The target is a bacterial arginine repressor.

Target sequence: MEEHTRLRKNERQQHVLNIVSAGNVGSQDQIVEMLAKHGFAATQASVSRDLDELEITKVNGRYVRVANAAAGMPYGNIFIGTAGDSLTVVKCGAGLASALAVKIDAANLDGIVGTIAGDDTIFIAVTGKSVQKRVNRGLRELFDV

Starting minibinder: SNHRRRIREAMQEIVELAEKLSEKEQKPFHKLLLKAFREIRKLERIARETGDEEYNEKVLSQIEGLFRELIREIEEIKRRDRESQ

The two are predicted to dock like this:
């Protein structure tokens, strides 16, 4: 029961993000309507909870992620560094590492062996120094940093 | 939670240790890192997918332990390197 509810919640929250990113909604009722169009039955209360958990707030009639409102970027200030030849380190805003890791995984950069998200830090394993340089360049391009 | 803070602290320690690795320490470090990533990533995925707060805290505690084990293993690489000089 709870595992199936969690999986459906994750799917619903992803659609909430997509809806907010498109920028065509100005109320929670409109988000509920858009979720219904995509096959998700949701209440205004569940959408409100989703927005809280996703750290989305309303500024000037538009839904934005709190990190974007405060830092101008969805993930806070991003710093890309190294620790030895095998580890690339990405720092971001507190609590945002998991979301950032999803974006990195989706980019499918060549040479990444694995990723681990903490709270404000992502470890990216690479196979060596030359691969690390290529991966770091890809990450800087991905986040325009 | 205390586990999230401790994981953040452990990750910072790993960065500091890894920044000081010599050339000959890089290959052993790489092997340790991949082993730890495999184990931690599996647990991290479980924690993200599970809604049970008590179960998630137990999994986070295990992840913290794996980061602490990695710290000890890196320190051992550095100790052995100094002794061989």
């Amino acid at each position: 029961m709870e595992e199936h509810t969690r999986l459906r919640k994750n799917e619903r929250q992803q659609h909430v993000l997509n809806i907010v990113s498109a920028g065509n909604v100005g109320s929670q009722d409109q988000i509920v309507e858009m979720l219904a169009k995509h096959g998700f039955a949701a209440t205004q209360a569940s959408v409100s909870r989703d927005l809280d958990e996703l750290e989305i707030t309303k500024v000037n009639g538009r839904y934005v992620r709190v990190a974007n409102a405060a830092a101008g970027m969805p993930y806070g200030n991003i710093f890309i560094g190294t620790a030895g030849d095998s580890l690339t380190v990405v720092k971001c805003g507190a609590g945002l590492a998991s979301a950032l890791a999803v974006k990195i995984d989706a980019a499918n950069l060549d040479g990444i062996v694995g990723t681990i998200a903490g709270d404000d830090t992502i470890f990216i394993a690479v196979t060596g120094k030359s691969v690390q340089k290529r991966v770091n360049r890809g990450l800087r391009e991905l986040f325009d940093v | 939670s205390n586990h999230r803070r401790r994981i953040r602290e452990a990750m910072q320690e790993i960065v500091e240790l890894a920044e000081k690795l010599s050339e000959k320490e890089q290959k052993p470090f790489h092997k340790l890192l991949l082993k730890a990533f495999r184990e931690i990533r599996k647990l991290e995925r479980i924690a993200r997918e599970t809604g049970d707060e008590e179960y998630n805290e137990k999994v986070l505690s295990q992840i913290e332990g794996l980061f602490r084990e990695l710290i000890r293993e890196i320190e051992e690489i550095k100790r052995r390197d100094r002794e061989s000089q």

All structures and changes in binding described here are a computer model's predictions, not measurements.

## Step 1: V15→M, L33→P, E49→I

If the binder is edited by V15→M, L33→P and E49→I, it is predicted to bind far less strongly. In the starting design, our first baseline, V15 on helix 1 rests against target A83, V89 and F123, and L33 on helix 2 against target S86, L87 and A125. E49 has no steady partner. The variant cannot be placed reliably. Proline disrupts helices, making P33 a suspect, though these swaps are not separated.

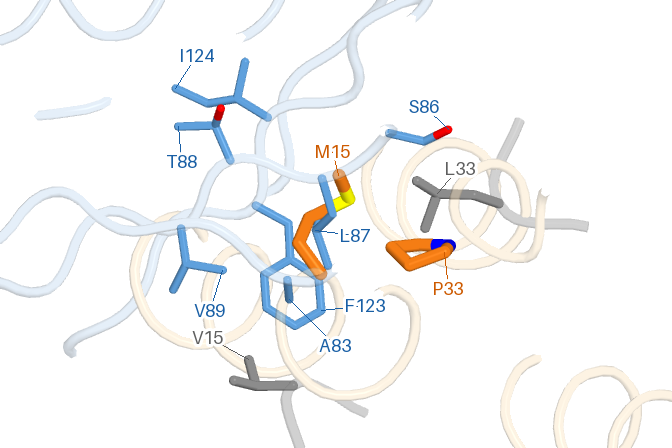
V15→M and L33→P laid onto the earlier pose near target A83, L87, V89 and F123, with old side chains gray, new ones orange and target residues blue. Dashes in these pictures mark polar contacts in a single prediction; a bond that most other predictions lack is treated as absent in the text.

## Step 2: F29→L

The F29→L variant is assessed next, and its predicted binding is much weaker than the baseline's. F29, on helix 2, lies against target S86 and L87, whereas leucine keeps no steady contact. Further along the helix, E44 loses its hydrogen bond to the target's A117 backbone. The aromatic ring probably supplies reach that leucine lacks.

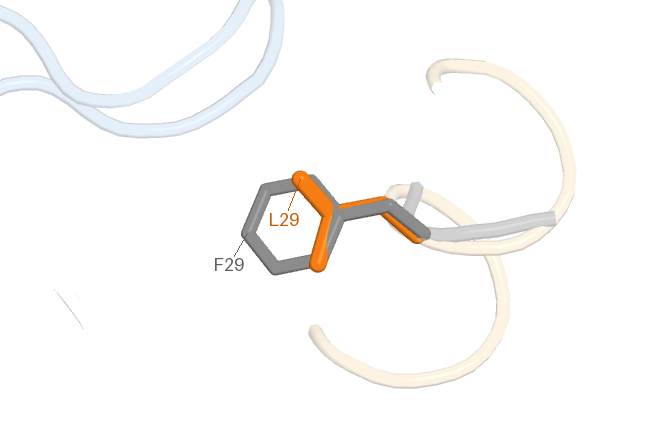
F29→L, with the old binder laid onto the new pose and no target residue near enough to draw.

## Step 3: Q26→N

Against this target, Q26→N makes for a worse binder in the model. Q26, on helix 2, hydrogen-bonds to the backbone of target D85. Asparagine, one carbon shorter, still bonds to D85, but binder H30 loses target S86 and F29 loses target L87. Shortening this link may unsettle its neighbors.

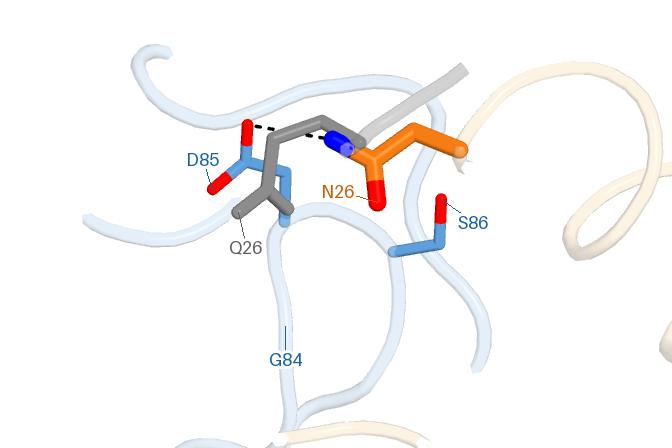
Q26→N beside target G84, D85 and S86.

## Step 4: H30→W, E44→W, G51→D

The binder with H30→W, E44→W and G51→D is a far weaker predicted hit than the baseline. H30 hydrogen-bonds to target S86 and the V126 backbone; tryptophan forfeits both bonds and leans on target V113 and T127. W44 retains the backbone bond to target A117. D51, in a binder loop, gains backbone bonds to target Q28 and D29, but sits near D29's like charge. Lost bonds and repulsion could both contribute.

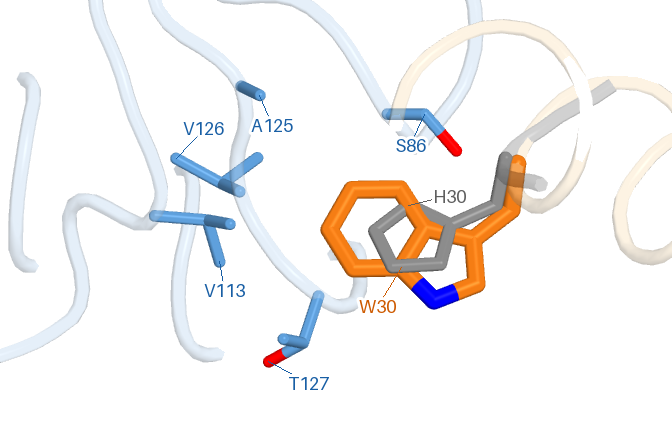
H30→W near target S86, V113, V126 and T127, with the old binder laid onto the new pose.

## Step 5: E23→K, L34→W, F37→A

With E23→K, L34→W and F37→A, the binder is expected to bind less avidly. Position 23 has no steady contact either way, and W34 touches target V113 as leucine does. F37, however, spreads from helix 2 across target G114 to I116 and F123 to A125, while alanine reaches only I116. Losing that nonpolar cover is the likeliest cause, though it is not tested alone.

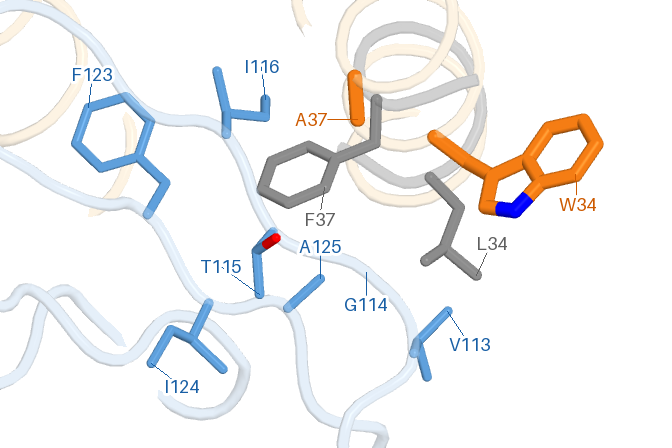
F37→A and L34→W beside target V113, I116, F123 and A125.

## Step 6: R8→W, I14→F, V15→F

Editing the binder by R8→W, I14→F and V15→F should, by the prediction, weaken binding greatly. All sit on helix 1, where R8 forms a salt bridge with target D119, and I14 and V15 meet target F123. No dependable pose emerges. Tryptophan cannot replace the charge pairing, and the new phenylalanines may crowd the interface.

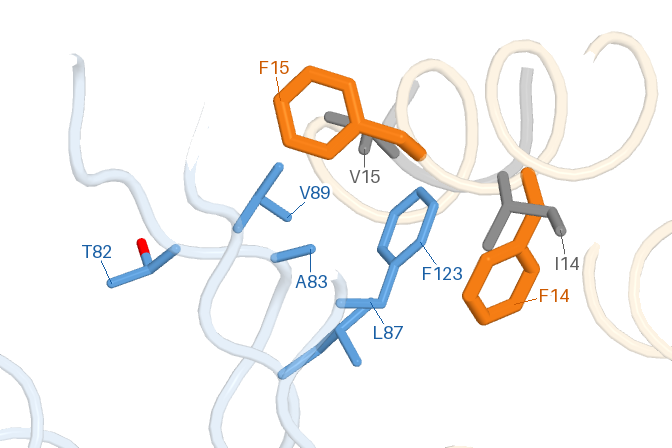
V15→F and I14→F near target A83, V89 and F123.

## Step 7: L33→V

For the L33→V variant, computed binding is stronger than the baseline's. Leucine touches target S86, L87 and A125, while the smaller valine holds on to L87. Several contacts elsewhere also fade, so contacts alone do not explain the gain. Binder F37 now reaches target L87 too, perhaps because valine leaves it room. This variant becomes the baseline.

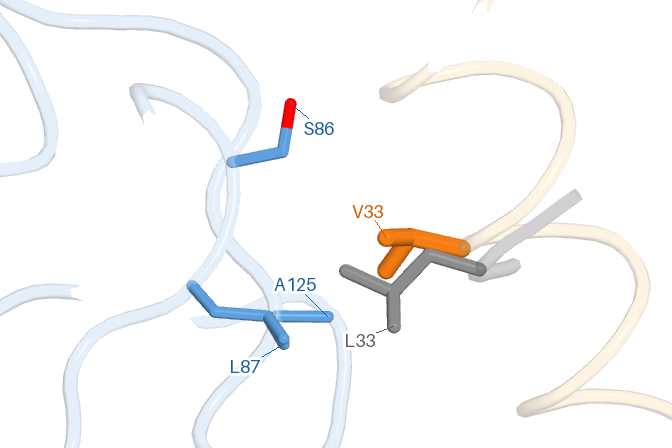
L33→V beside target S86, L87 and A125.

## Step 8: Q26→Y, L34→F, F67→N

Together, Q26→Y, L34→F and F67→N make for a much worse predicted binder. In the baseline, Q26 bonds to target D85, L34 only grazes target V113, and F67 on helix 3 rests on target F123. The model finds no trustworthy pose. Polar asparagine is a poor substitute for a packed ring, but the other swaps may share the blame.

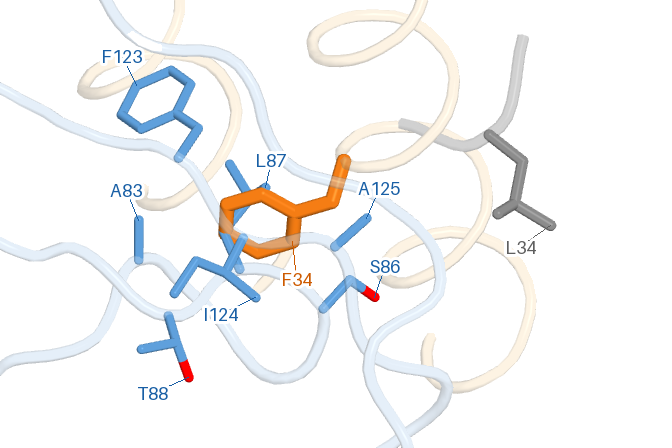
L34→F laid onto the earlier pose, with target S86, L87, F123 and A125 among the residues drawn.

## Step 9: M11→F, H30→N, F37→L

The binder carrying M11→F, H30→N and F37→L ranks as a far weaker hit in the model. These swaps disturb M11 on target G118, T121 and F123, the H30 bonds to target S86 and V126, and the broad footprint of F37. The variant's placement is too uncertain to assign new contacts or single out a cause.

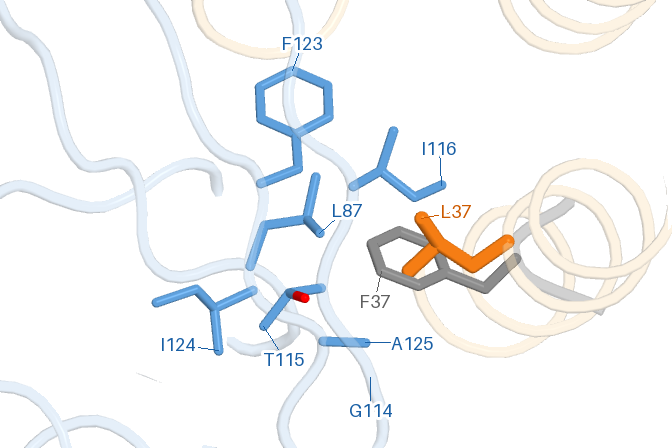
F37→L laid onto the earlier pose near target L87, I116, F123 and A125.

## Step 10: F29→Y

With F29→Y, the binder is expected to bind about as before. Tyrosine keeps target S86, trades L87 for A83 and G84, and hydrogen-bonds to the A83 backbone. Meanwhile, binder H30 loses its bond to target V126. Set beside step 2, this suggests that the ring matters and the hydroxyl adds little overall. The baseline keeps F29.

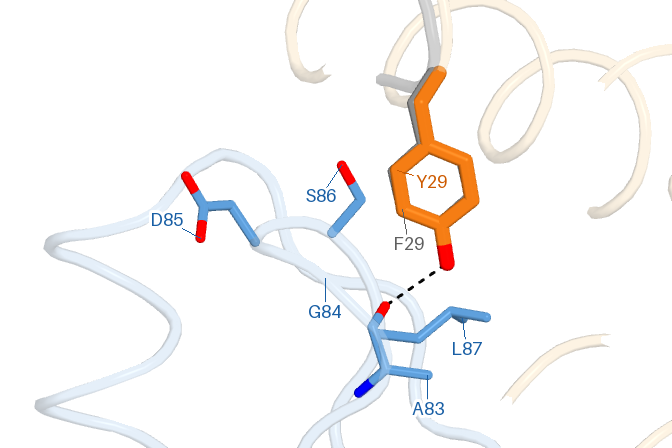
F29→Y near target A83, G84, S86 and L87, with the old binder laid onto the new pose.

## Step 11: M11→I

If the binder receives M11→I, it is predicted to bind far less strongly. Isoleucine still meets target T121 and F123 but misses G118, and binder F37 loses target I124. Methionine is long, flexible and unbranched, and probably follows this surface in a way that branched isoleucine cannot.

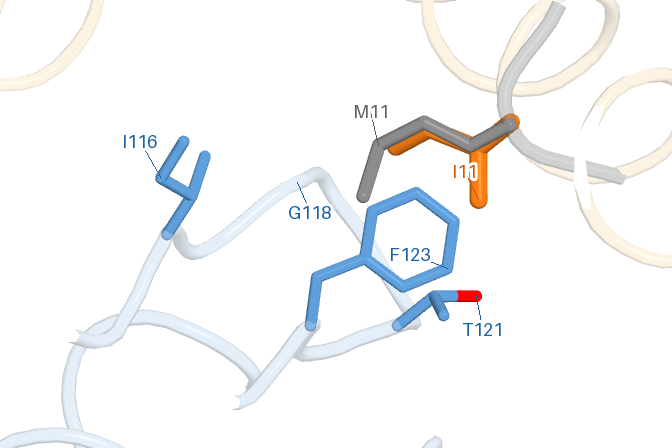
M11→I beside target I116, G118, T121 and F123.

## Step 12: R41→Q

The R41→Q variant has predicted binding on par with the baseline's. R41, on helix 2, forms a salt bridge with target D105 in the starting design, but in the current baseline it merely brushes target G114, T115 and I116. Glutamine bonds to the T115 backbone without a net benefit. The charge seems dispensable here, although the swap is not adopted.

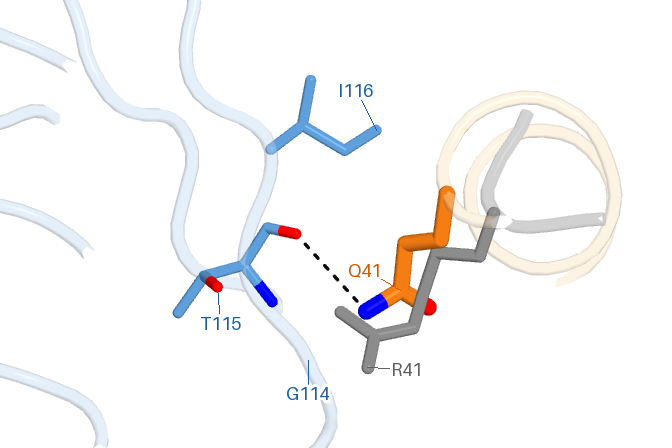
R41→Q beside target G114, T115 and I116.

## Step 13: A18→I

Against the target, A18→I yields a poorer modelled binder. Both side chains touch target A83 from helix 1. With isoleucine, though, binder V15 loses target A83 and V89, and Q26 loses its bond to the target's D85 backbone. Despite some gains near the helix's start, the extra bulk appears to push useful neighbors away.

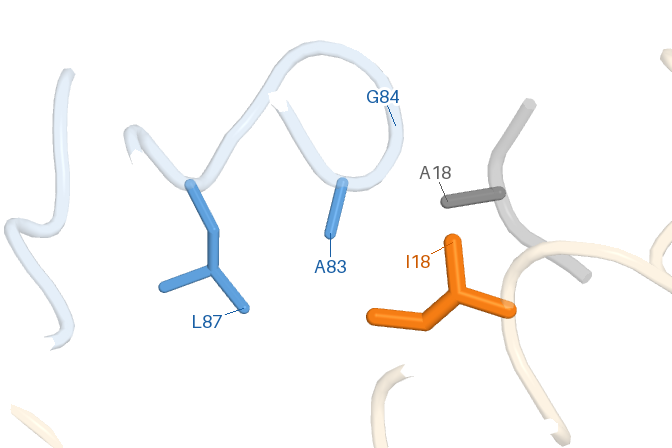
A18→I beside target A83, G84 and L87.

## Step 14: M11→L, A18→P, Q26→Y

The binder with M11→L, A18→P and Q26→Y is computed to be a much weaker hit, and its pose shifts. L11 keeps target F123 but exchanges G118 and T121 for I116. P18 touches target A83 and G84, and Y26 bonds to target D85 and S86. Binder I14 and F29 lose their respective partners, target F123 and S86. The new bonds apparently cannot offset the altered packing or a proline in helix 1.

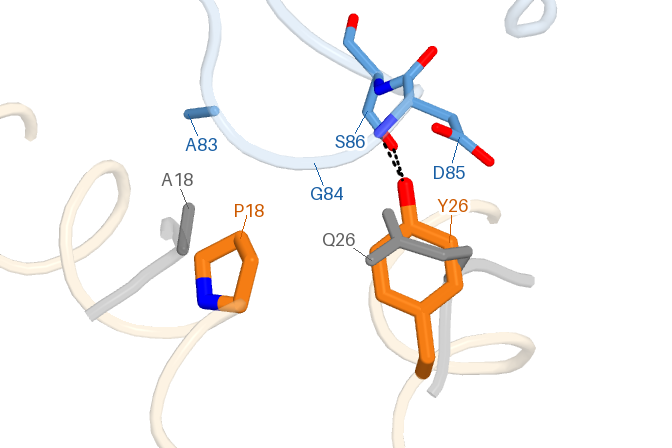
Q26→Y and A18→P beside target A83, G84, D85 and S86.

## Step 15: Q12→R, E19→I, V33→T

With Q12→R, E19→I and V33→T, the binder is expected to hold the target less avidly. Q12 only skims target K91, and arginine, which shares lysine's charge, finds no steady partner. I19 gains target A83. T33 loses valine's contact with target L87, plausibly because a hydroxyl suits that greasy neighbor poorly. No swap is isolated.

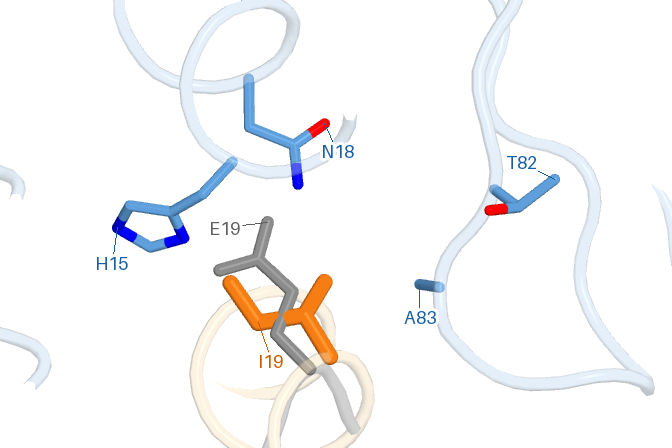
E19→I near target T82 and A83, with the old binder laid onto the new pose.

## Step 16: E19→L, Q26→R, F37→Y

If edited by E19→L, Q26→R and F37→Y, the binder is predicted to bind much less strongly. L19 touches target E11 and A83, and R26 bonds to target S86 instead of D85. Y37 bonds to target D105 and keeps T115 but leaves the rest of phenylalanine's patch. The whole pose moves, possibly because the hydroxyl needs a polar partner outside that patch.

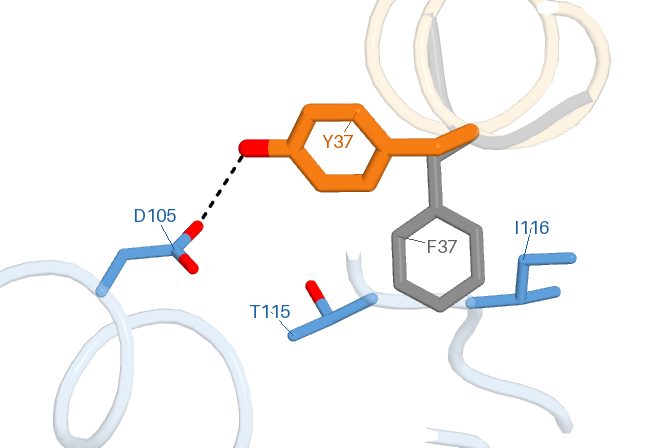
F37→Y near target D105, T115 and I116, with the old binder laid onto the new pose.

## Step 17: I14→V, F29→Y, V33→M

The variant with I14→V, F29→Y and V33→M shows weaker modelled binding than the baseline. V14 still meets target F123, M33 still meets target L87, and Y29 repeats its contacts from step 10. Since F29→Y alone is about neutral, suspicion falls on the smaller residue at 14 or the longer one at 33. The contacts do not settle it.

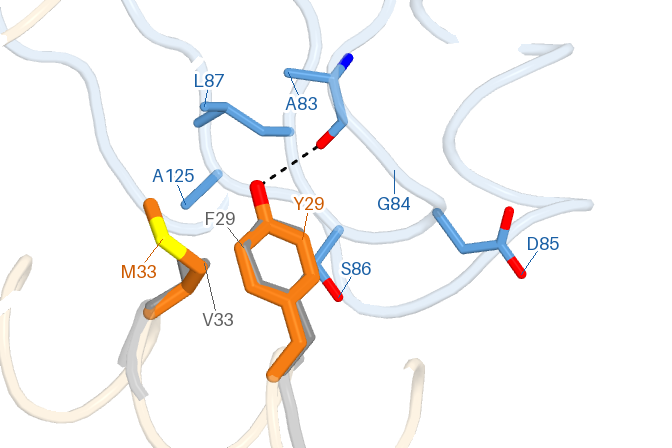
F29→Y and V33→M beside target A83, S86, L87 and A125.

## Step 18: V15→I, E19→N, R41→L

Combined, V15→I, E19→N and R41→L make for a better predicted binder. I15 keeps target A83, V89 and F123 with slightly more nonpolar bulk. Where E19 hardly reaches the target, N19 hydrogen-bonds to target T82 and to the backbone of T82 and G84. L41 settles against target I116. Each change looks suited to its surroundings, but the credit belongs to the set, which becomes the baseline.

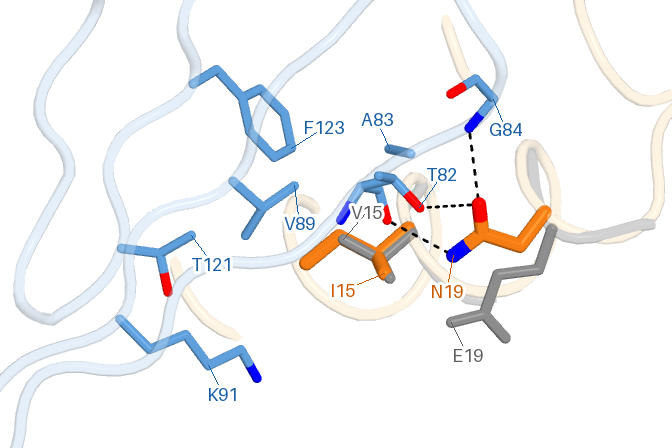
V15→I and E19→N near target T82, G84, V89 and F123, with the old binder laid onto the new pose.

## What the target wants

The best design carries L33→V, V15→I, E19→N and R41→L. Its interface is modelled with confidence, and its predicted binding is far stronger than the starting design's.

Final sequence: SNHRRRIREAMQEIIELANKLSEKEQKPFHKLVLKAFREILKLERIARETGDEEYNEKVLSQIEGLFRELIREIEEIKRRDRESQ

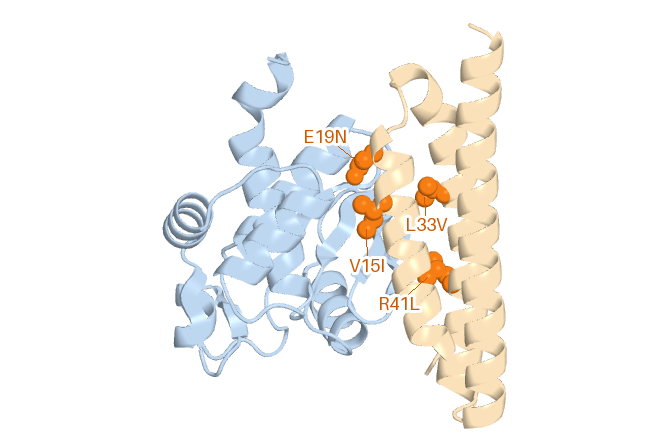
The whole final complex, with the target pale blue, the binder pale orange and side chains changed from the start as orange spheres.

The predictions favor closely fitted nonpolar side chains over the target strands bearing L87, V89, I116 and F123. Binder F37 covers the broadest area, supported by I14, I15, I40, L41 and F67. Single swaps give the clearest preferences: flexible methionine at 11, small alanine at 18, an aromatic ring at 29 and compact valine at 33.

Around that patch, the predictions favor polar groups of the right reach. Binder N19 meets target T82 and G84, Q26 meets target D85, H30 meets target S86 and V126, and R8 pairs with target D119. Of these binder positions, only 26 is tested alone.

They disfavor branching at 11, bulk at 18, a shorter side chain at 26 and loss of the ring at 29. Evidence from combined swaps also cautions against helical prolines, replacing F37 or H30, and adding hydrogen bonds at the expense of existing packing.